# Side chains at a nanobody–adrenal ferredoxin interface

Target, adrenal ferredoxin: SSSEDKITVHFINRDGEKLTAKGKIGDSLLDVVVENNLDIDGFGACEGTLACSTCHLIFEDHVYEKLDVITDEENDMLDLAYGLTDRSRLGCQICLSKWMDNMTVRVPEAVADARQSVDVGKNS

Starting nanobody: QVQLQESGGGLVQAGGSLRLSCAASGSTSNIKIMGWYRQAPGKQRELVAHSSRRGRTKYADSVKGRFTISRDNAKNTVYLQMNSLKPEDTAVYYCNAISVYETGELIHYWGQGTQVTVSS

Modelled complex:
């Protein structure tokens, strides 16, 4: 029924593992990660307040094309996202709609030991 | 470490133009934002303009329409074209770069500053 409409979202984690979760229509992708306790390290540190970019997700082309127009505030924070692509959005700003059922989103890959390396461009 | 080298400052009469340049060297691959701040004597440092790697720009209201920021990502260089200069534009102009790491960590780098003086 409409009161229990849920869709399925697949998250491809940094190690390539597929995490499948259900979320209610209207929930953000951050809500999905938090409510399902998905093991995505460091995700959503600012709790959706647009004070960080740790909810950065990469979308399939056909999904990205249908997303609501990005706001300047989200774009400003997204410009600071590590691993930014042309299909990137902040997951806390993307709320589930029925057409998104079974979509796949990817967590940006991390550069190992960036702080310990200090020398960017060596093993990054 | 990122090092920033400004150039192009100087003395100019009101209504004139100057072009500032700032080249980044060192560990430049993670630089996301480059831009310019300025500080007049007795005032707080204020944003003038900045540009993201994707080319999105922001300007202080006081300079919109007169200043243009541009960026050459291949050279890690940002430029500030300053037209229709006014005495109130007199300040030390500082280049700024923001690098972002995988954890979301932000590091700000600053240049030494270049003096811009606009005489009436």
């Amino acid at each position: 029924s409409s009161s229990e409409d849920k869709i399925t979202v697949h998250f491809i984690n940094r190690d390539g593992e597929k995490l499948t979760a259900k979320g209610k229509i209207g929930d953000s992708l951050l809500d999905v990660v938090v409510e399902n306790n998905l093991d995505i390290d460091g995700f959503g540190a600012c709790e959706g307040t647009l004070a960080c970019s740790t909810c950065h997700l990469i979308f399939e082309d056909h999904v990205y094309e249908k997303l609501d127009v990005i706001t300047d505030e989200e774009n400003d924070m997204l410009d600071l996202a590590y691993g930014l692509t042309d299909r990137s959005r902040l997951g806390c700003q993307i709320c589930l709609s029925k057409w998104m059922d079974n979509m796949t989103v990817r967590v940006p890959e991390a550069v190992a030991d960036a702080r310990q390396s200090v020398d960017v461009g060596k093993n990054s | 470490q990122v090092q920033l080298q400004e150039s192009g400052g100087g003395l100019v009469q009101a209504g004139g133009s100057l072009r500032l340049s700032c080249a980044a060297s060192g560990s430049t691959s993670n630089i996301k934002i480059m831009g310019w701040y300025r500080q007049a004597p007795g005032k707080q440092r204020e944003l003038v303009a900045h540009s993201s790697r994707r080319g999105r720009t922001k300007y202080a209201d006081s300079v919109k329409g007169r200043f243009t920021i541009s960026r050459d990502n291949a050279k890690n260089t940002v430029y500030l074209q300053m037209n229709s200069l006014k005495p109130e534009d007199t300040a030390v102009y500082y280049c700024n770069a923001i690098s972002v790491y995988e954890t979301g960590e932000l590091i700000h780098y600053w240049g030494q500053g270049t003096q811009v003086t606009v005489s009436s």

The site centres on target residues 72–84, where an acidic helical stretch (D72, D76, D79) adjoins L80, Y82 and L84. The binder's CDR2 faces the aspartates, while CDR1 and CDR3 meet L80 and Y82. Numbering is sequential along each chain, not an antibody scheme.

All structures and effects on binding here are a model's plausible guesses, not measurements. Each design makes replacements in the incumbent, the best binder so far, and is compared with it.

## Design 1: S52Y+R56N+E102F

Problem: Binder S52 hydrogen-bonds to target D79, R56 forms salt bridges with the aspartates, and E102 rests against Y82. What does S52Y+R56N+E102F do?

Solution: It is predicted to weaken binding, and no reliable placement emerges. Losing the positive charge beside the acidic helix is a plausible cause, though the replacements cannot be separated.

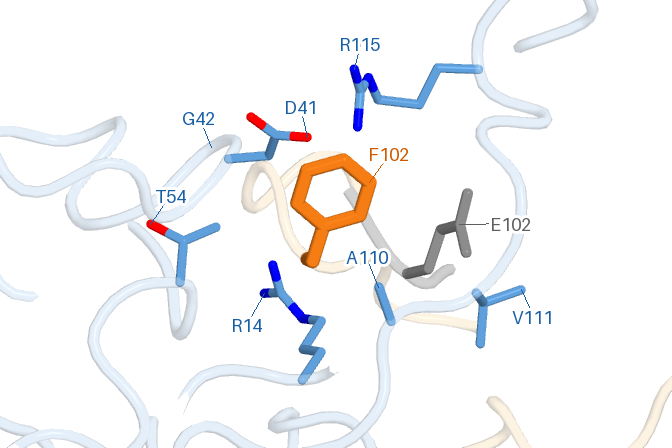
E102F near target T54, A110 and R115, with the old side chain gray, the new one orange and target residues blue. Throughout, dashed lines are the polar contacts of just the one model drawn; the discussion ignores those that don't recur across predictions.

## Design 2: S52N+R56Y+I98Y

Problem: Binder S52 and R56 both engage target D79, and I98 grazes L80. How does S52N+R56Y+I98Y fare?

Solution: This is a poorer predicted binder, with an uncertain position. Tyrosine cannot reproduce arginine's salt bridges, which may contribute.

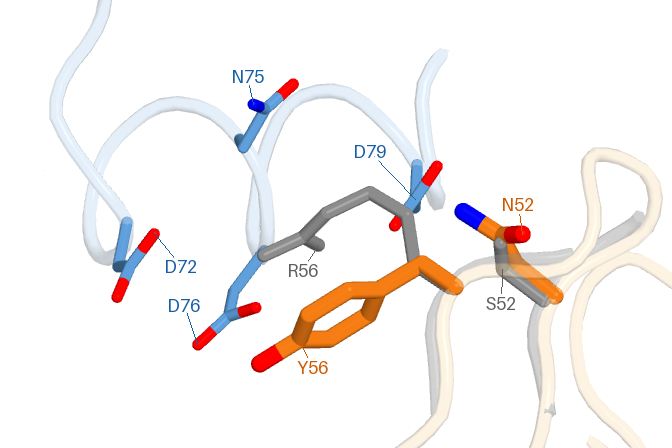
R56Y and S52N, overlaid on the earlier pose, with target D72, N75, D76 and D79.

## Design 3: R56K+V100M+E102Y

Problem: Binder R56 pairs with the target's aspartates, V100 touches L80, and E102 touches Y82. What follows from R56K+V100M+E102Y?

Solution: Predicted binding weakens, and the model cannot settle on a pose. Lysine keeps the charge but lacks arginine's broad hydrogen-bonding head. That might matter, as might either CDR3 replacement.

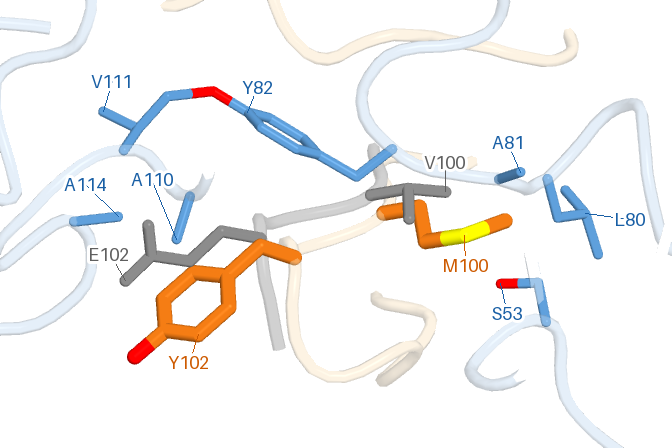
E102Y and V100M, overlaid on the earlier pose, with target L80, Y82 and A110.

## Design 4: I98W+T103L

Problem: Binder I98 brushes target L80, and T103 has no lasting contact. What comes of I98W+T103L?

Solution: The pair is predicted to weaken binding, leaving the docking unclear. An aromatic ring at 98, also present in design 2, may be too bulky.

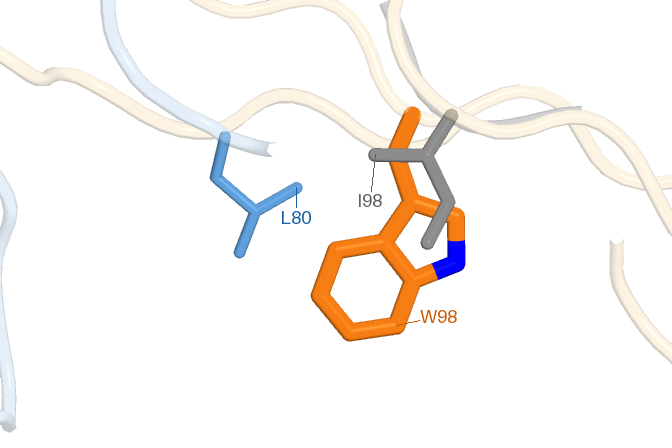
I98W with target L80.

## Design 5: S29D+E102R

Problem: Binder S29 makes no stable contact, while E102 lies against target Y82. How does S29D+E102R compare?

Solution: Predicted binding is essentially unchanged, so the incumbent stays. Binder D29 remains unengaged, and R102 touches target Y82 and A110. Position 102 apparently needs no negative charge.

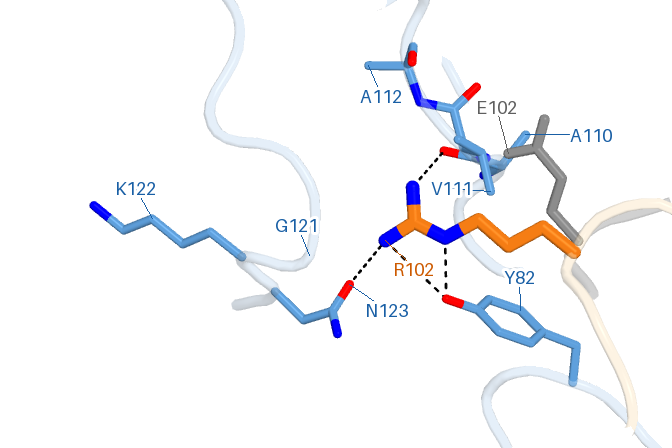
E102R with target Y82, A110 and A112.

## Design 6: K32M+Y101L

Problem: Binder K32 skims target D79, L80, A81 and G83, and Y101 skims Y82. What is the effect of K32M+Y101L?

Solution: It is predicted to strengthen binding and becomes the incumbent. The pose shifts, with binder M32 settling against target D79, L80 and L84 as V100 leaves L80. Binder L101 stays marginal. Methionine's flexible, uncharged chain probably suits the leucines, although neither replacement is tested alone.

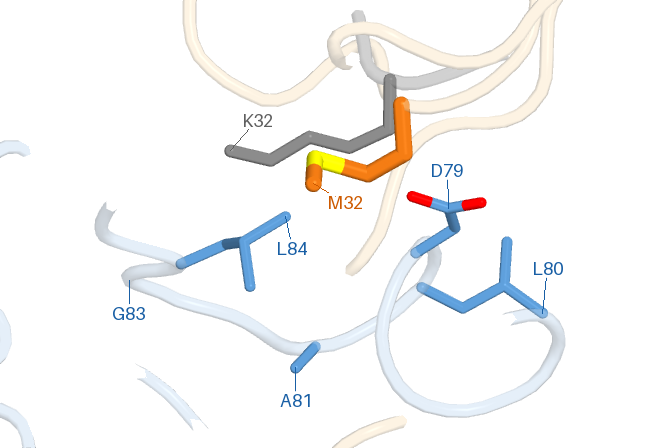
K32M with target D79, L80 and L84.

## Design 7: I33V+R54N

Problem: Binder I33 contacts target L80. Binder R54 hydrogen-bonds to N75, forms a salt bridge with D79, and lies along L78 and L84. What does I33V+R54N do?

Solution: The result is a far poorer predicted binder with no dependable pose. Asparagine has neither arginine's reach nor its charge, a likely cost here.

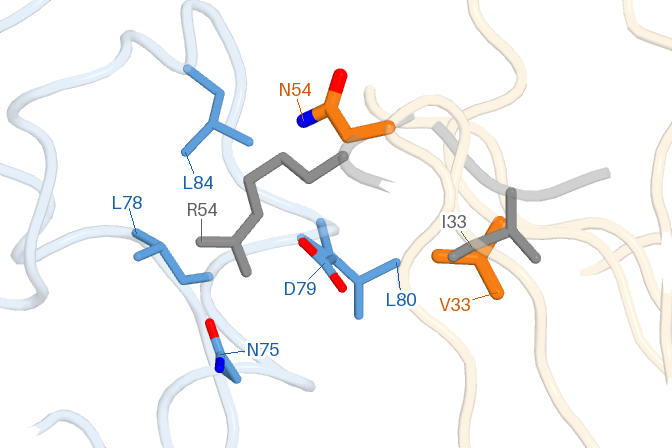
R54N and I33V with target N75, D79, L80 and L84.

## Design 8: N30T+I33N+R56Y

Problem: Binder N30 touches target Y82, I33 touches L80, and R56 bridges to the aspartates. How does N30T+I33N+R56Y fare?

Solution: Predicted binding weakens sharply, and placement becomes uncertain. Removing R56 is again a suspect, but both CDR1 changes could contribute.

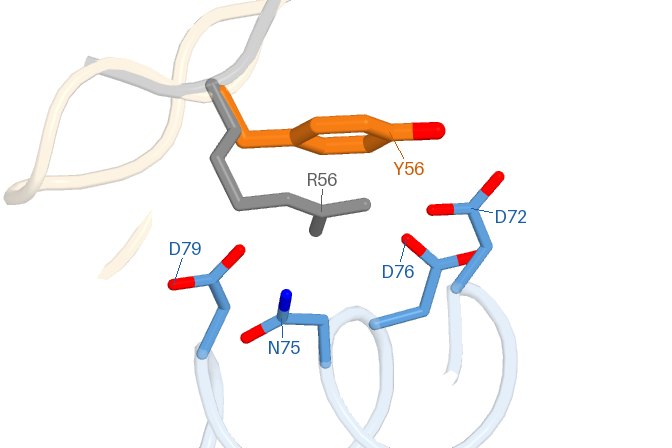
R56Y, overlaid on the earlier pose, with target D72, D76 and D79.

## Design 9: M32K+L101G

Problem: Binder M32 sits against target D79, L80 and L84, while L101 only grazes Y82. What follows from M32K+L101G?

Solution: It is predicted to weaken binding greatly, and no trustworthy pose remains. Lysine presumably gives up methionine's fit. Yet the starting binder docks with K32, so glycine may also loosen CDR3.

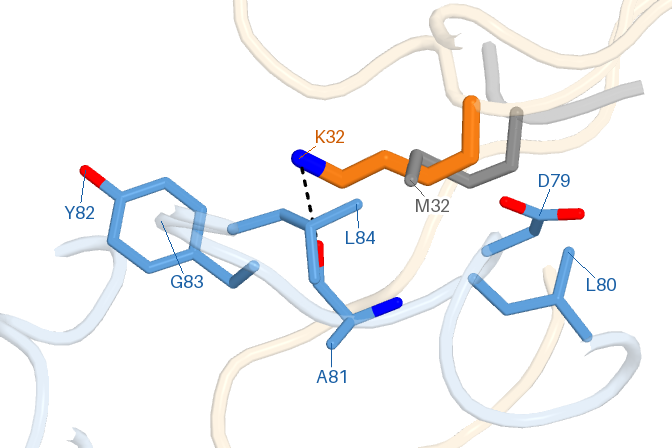
M32K with target D79, L80 and L84.

## Design 10: I33V+V100I

Problem: Binder I33 meets target L80, and V100 now meets Y82. How does I33V+V100I compare?

Solution: It is a much poorer predicted binder, which the model cannot place with certainty. The contacts do not explain so large an effect from such conservative changes.

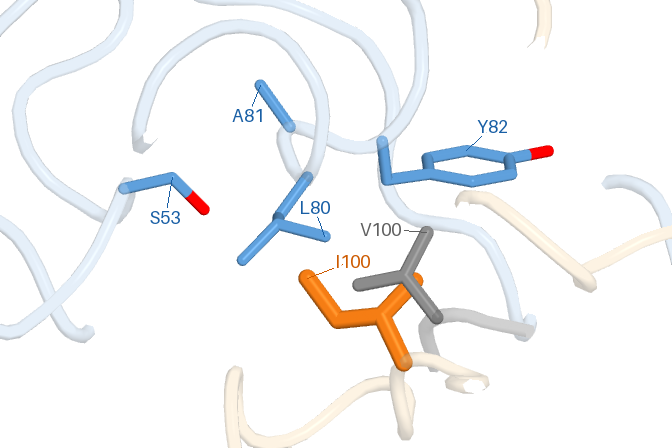
V100I with target L80, A81 and Y82.

## Design 11: S29A+R53I+G55M

Problem: Binder S29 and G55 have no consistent target contact, and R53 brushes target L84. What comes of S29A+R53I+G55M?

Solution: This better predicted binder takes over as incumbent. Binder A29 and M55 remain unengaged, and I53 still only brushes target L84, so the contacts leave the gain unexplained.

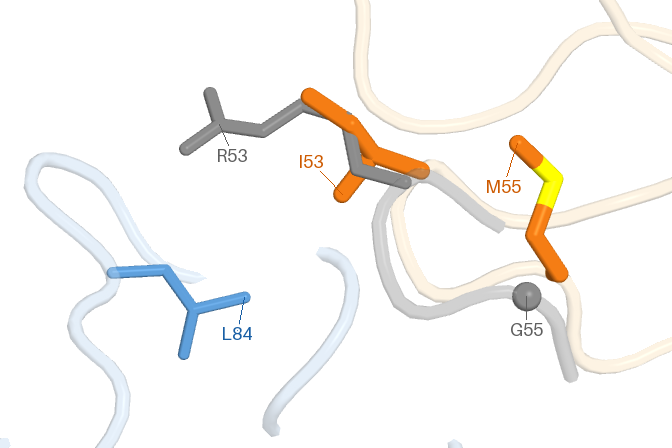
R53I and G55M with target L84.

## Design 12: I33F+R54G+R56G

Problem: Binder I33 touches target L80, while R54 and R56 both engage N75 and D79, with R56 also reaching D76. What does I33F+R54G+R56G do?

Solution: It is predicted to weaken binding severely, with no clear docking. The glycines strip away both arginines facing the acidic helix, the likeliest explanation.

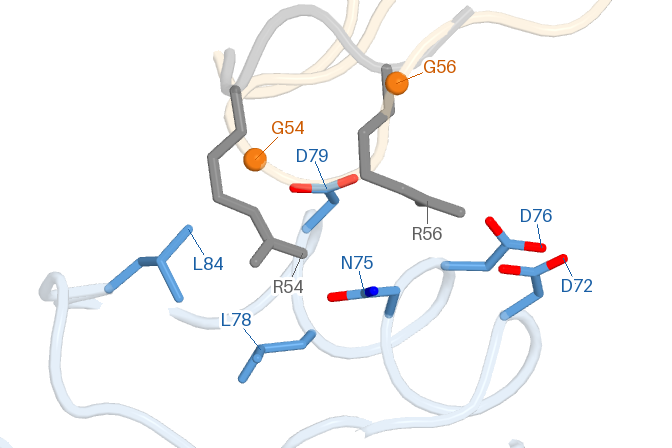
R54G and R56G, overlaid on the earlier pose, with target N75, D76 and D79.

## Design 13: M32L+V100W

Problem: Binder M32 contacts target D79, L80 and L84, and V100 contacts Y82. How does M32L+V100W fare?

Solution: Predicted binding weakens. In a shifted pose, binder W100 touches target L80 and Y82 and hydrogen-bonds to the L80 backbone, and R54 gains L78. However, binder L32 retains only L80, and E102 loses Y82. Branched leucine may lack methionine's reach, or tryptophan may displace its neighbours.

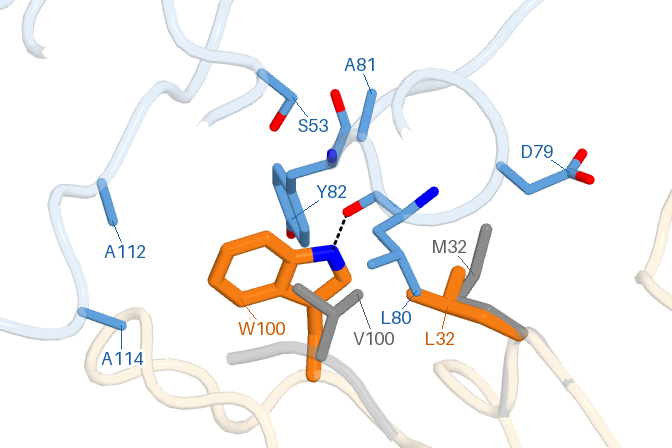
V100W and M32L with target D79, L80 and Y82, the old binder overlaid on the new pose.

## Design 14: I33R+E102F

Problem: Binder I33 rests on target L80, and E102 on Y82. What is the effect of I33R+E102F?

Solution: The pair is predicted to strengthen binding greatly and becomes the incumbent. Binder R33 only grazes target L80, while F102 keeps the Y82 contact. As the pose shifts, binder T28 hydrogen-bonds to target R115, and A29 touches D113 and forms a backbone-to-backbone hydrogen bond with A114.

These new CDR1 contacts probably underlie the gain. Phenylalanine suits an aromatic neighbour, and arginine may suit the acidic surroundings, but neither earns sole credit. E102F also appears in design 1, with different partners and the opposite result.

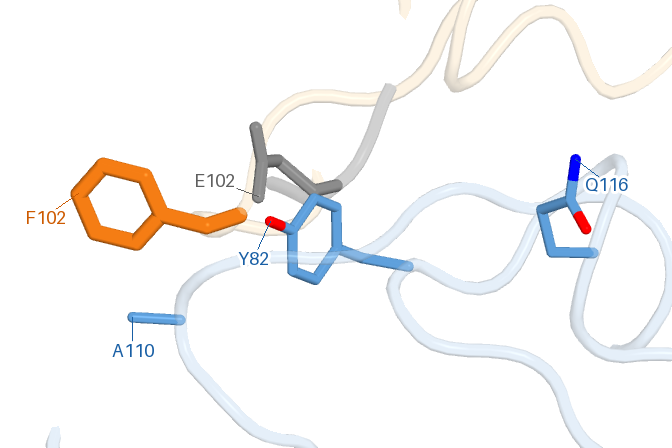
E102F with target Y82, A110 and Q116.

## Design 15: A29S+M32R+F102I

Problem: Binder A29 engages target D113 and A114, M32 touches D79, L80, L84 and A114, and F102 touches Y82. What follows from A29S+M32R+F102I?

Solution: This is a far poorer predicted binder. The pose moves and binder S29 disengages. Binder R32 keeps target D79 and L80 and hydrogen-bonds to the A81 backbone, but loses L84 and A114. Binder I102 touches Y82 and A110.

Binder T28, N30 and I53 also lose their links to target R115, A112 and A114, respectively. A charge at 32 may fit this nonpolar spot badly and dislodge CDR1.

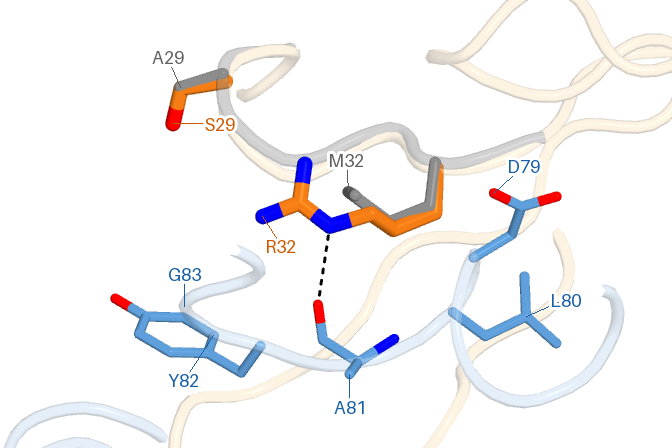
M32R and A29S with target D79, L80 and A81, the old binder overlaid on the new pose.

## Design 16: N30T+F102L

Problem: Binder N30 touches target Y82 and hydrogen-bonds to the A112 backbone, and F102 also touches Y82. How does N30T+F102L compare?

Solution: It is predicted to weaken binding. Binder L102 keeps target Y82, but T30 merely brushes A114, and T28 loses its bond to R115. Shorter threonine probably cannot replace asparagine's amide, though losing the ring at 102 may also count.

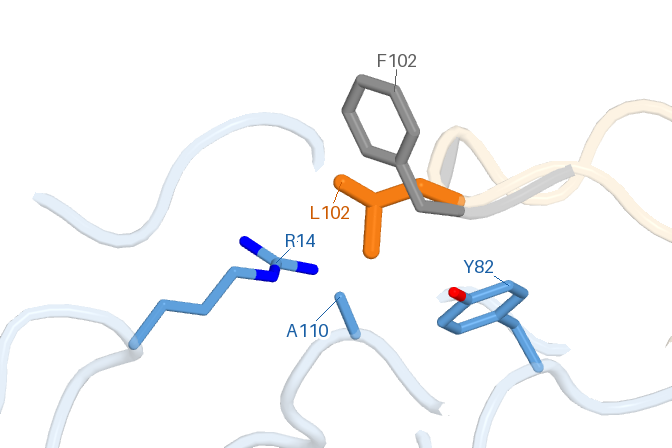
F102L with target R14, Y82 and A110.

## What this target wants

Design 14 is the best overall and a far better predicted binder than the start, with a confidently modelled interface. It carries S29A+K32M+I33R+R53I+G55M+Y101L+E102F.

Final nanobody: QVQLQESGGGLVQAGGSLRLSCAASGSTANIMRMGWYRQAPGKQRELVAHSSIRMRTKYADSVKGRFTISRDNAKNTVYLQMNSLKPEDTAVYYCNAISVLFTGELIHYWGQGTQVTVSS

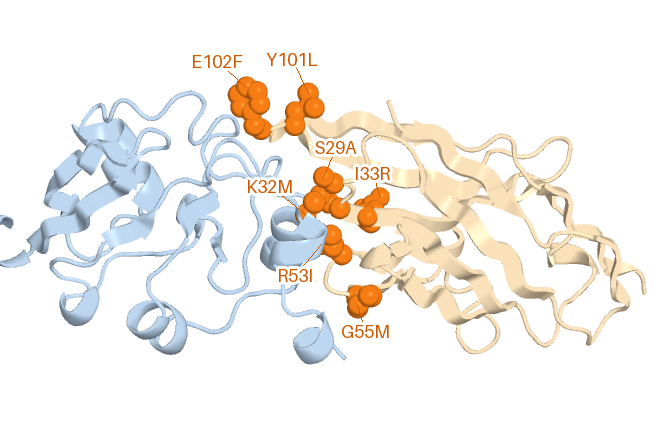
The whole final complex, with the target pale blue, the binder pale orange and side chains that differ from the start as orange spheres.

At the target's acidic helix, the predictions favor binder R54 and R56 for salt bridges and hydrogen bonds, with small, polar S52 bonding to D79. Around the target's leucines and Y82, they favor nonpolar side chains: flexible M32 against L80 and L84, L106 against L80, and V100 and aromatic F102 against Y82. Binder R33 is favored together with F102, despite little direct contact.

Toward the target's C-terminus, they favor hydrogen bonds from binder T28 to R115, small A29 to A114, and N30 to A112. Nonpolar binder I53 and M55 rest against target A114 and V120.

The predictions argue against replacing either CDR2 arginine, changing M32, shortening N30, or placing aromatic bulk at 98 or glycine at 101. Because every design combines replacements, these preferences for individual positions remain inferences.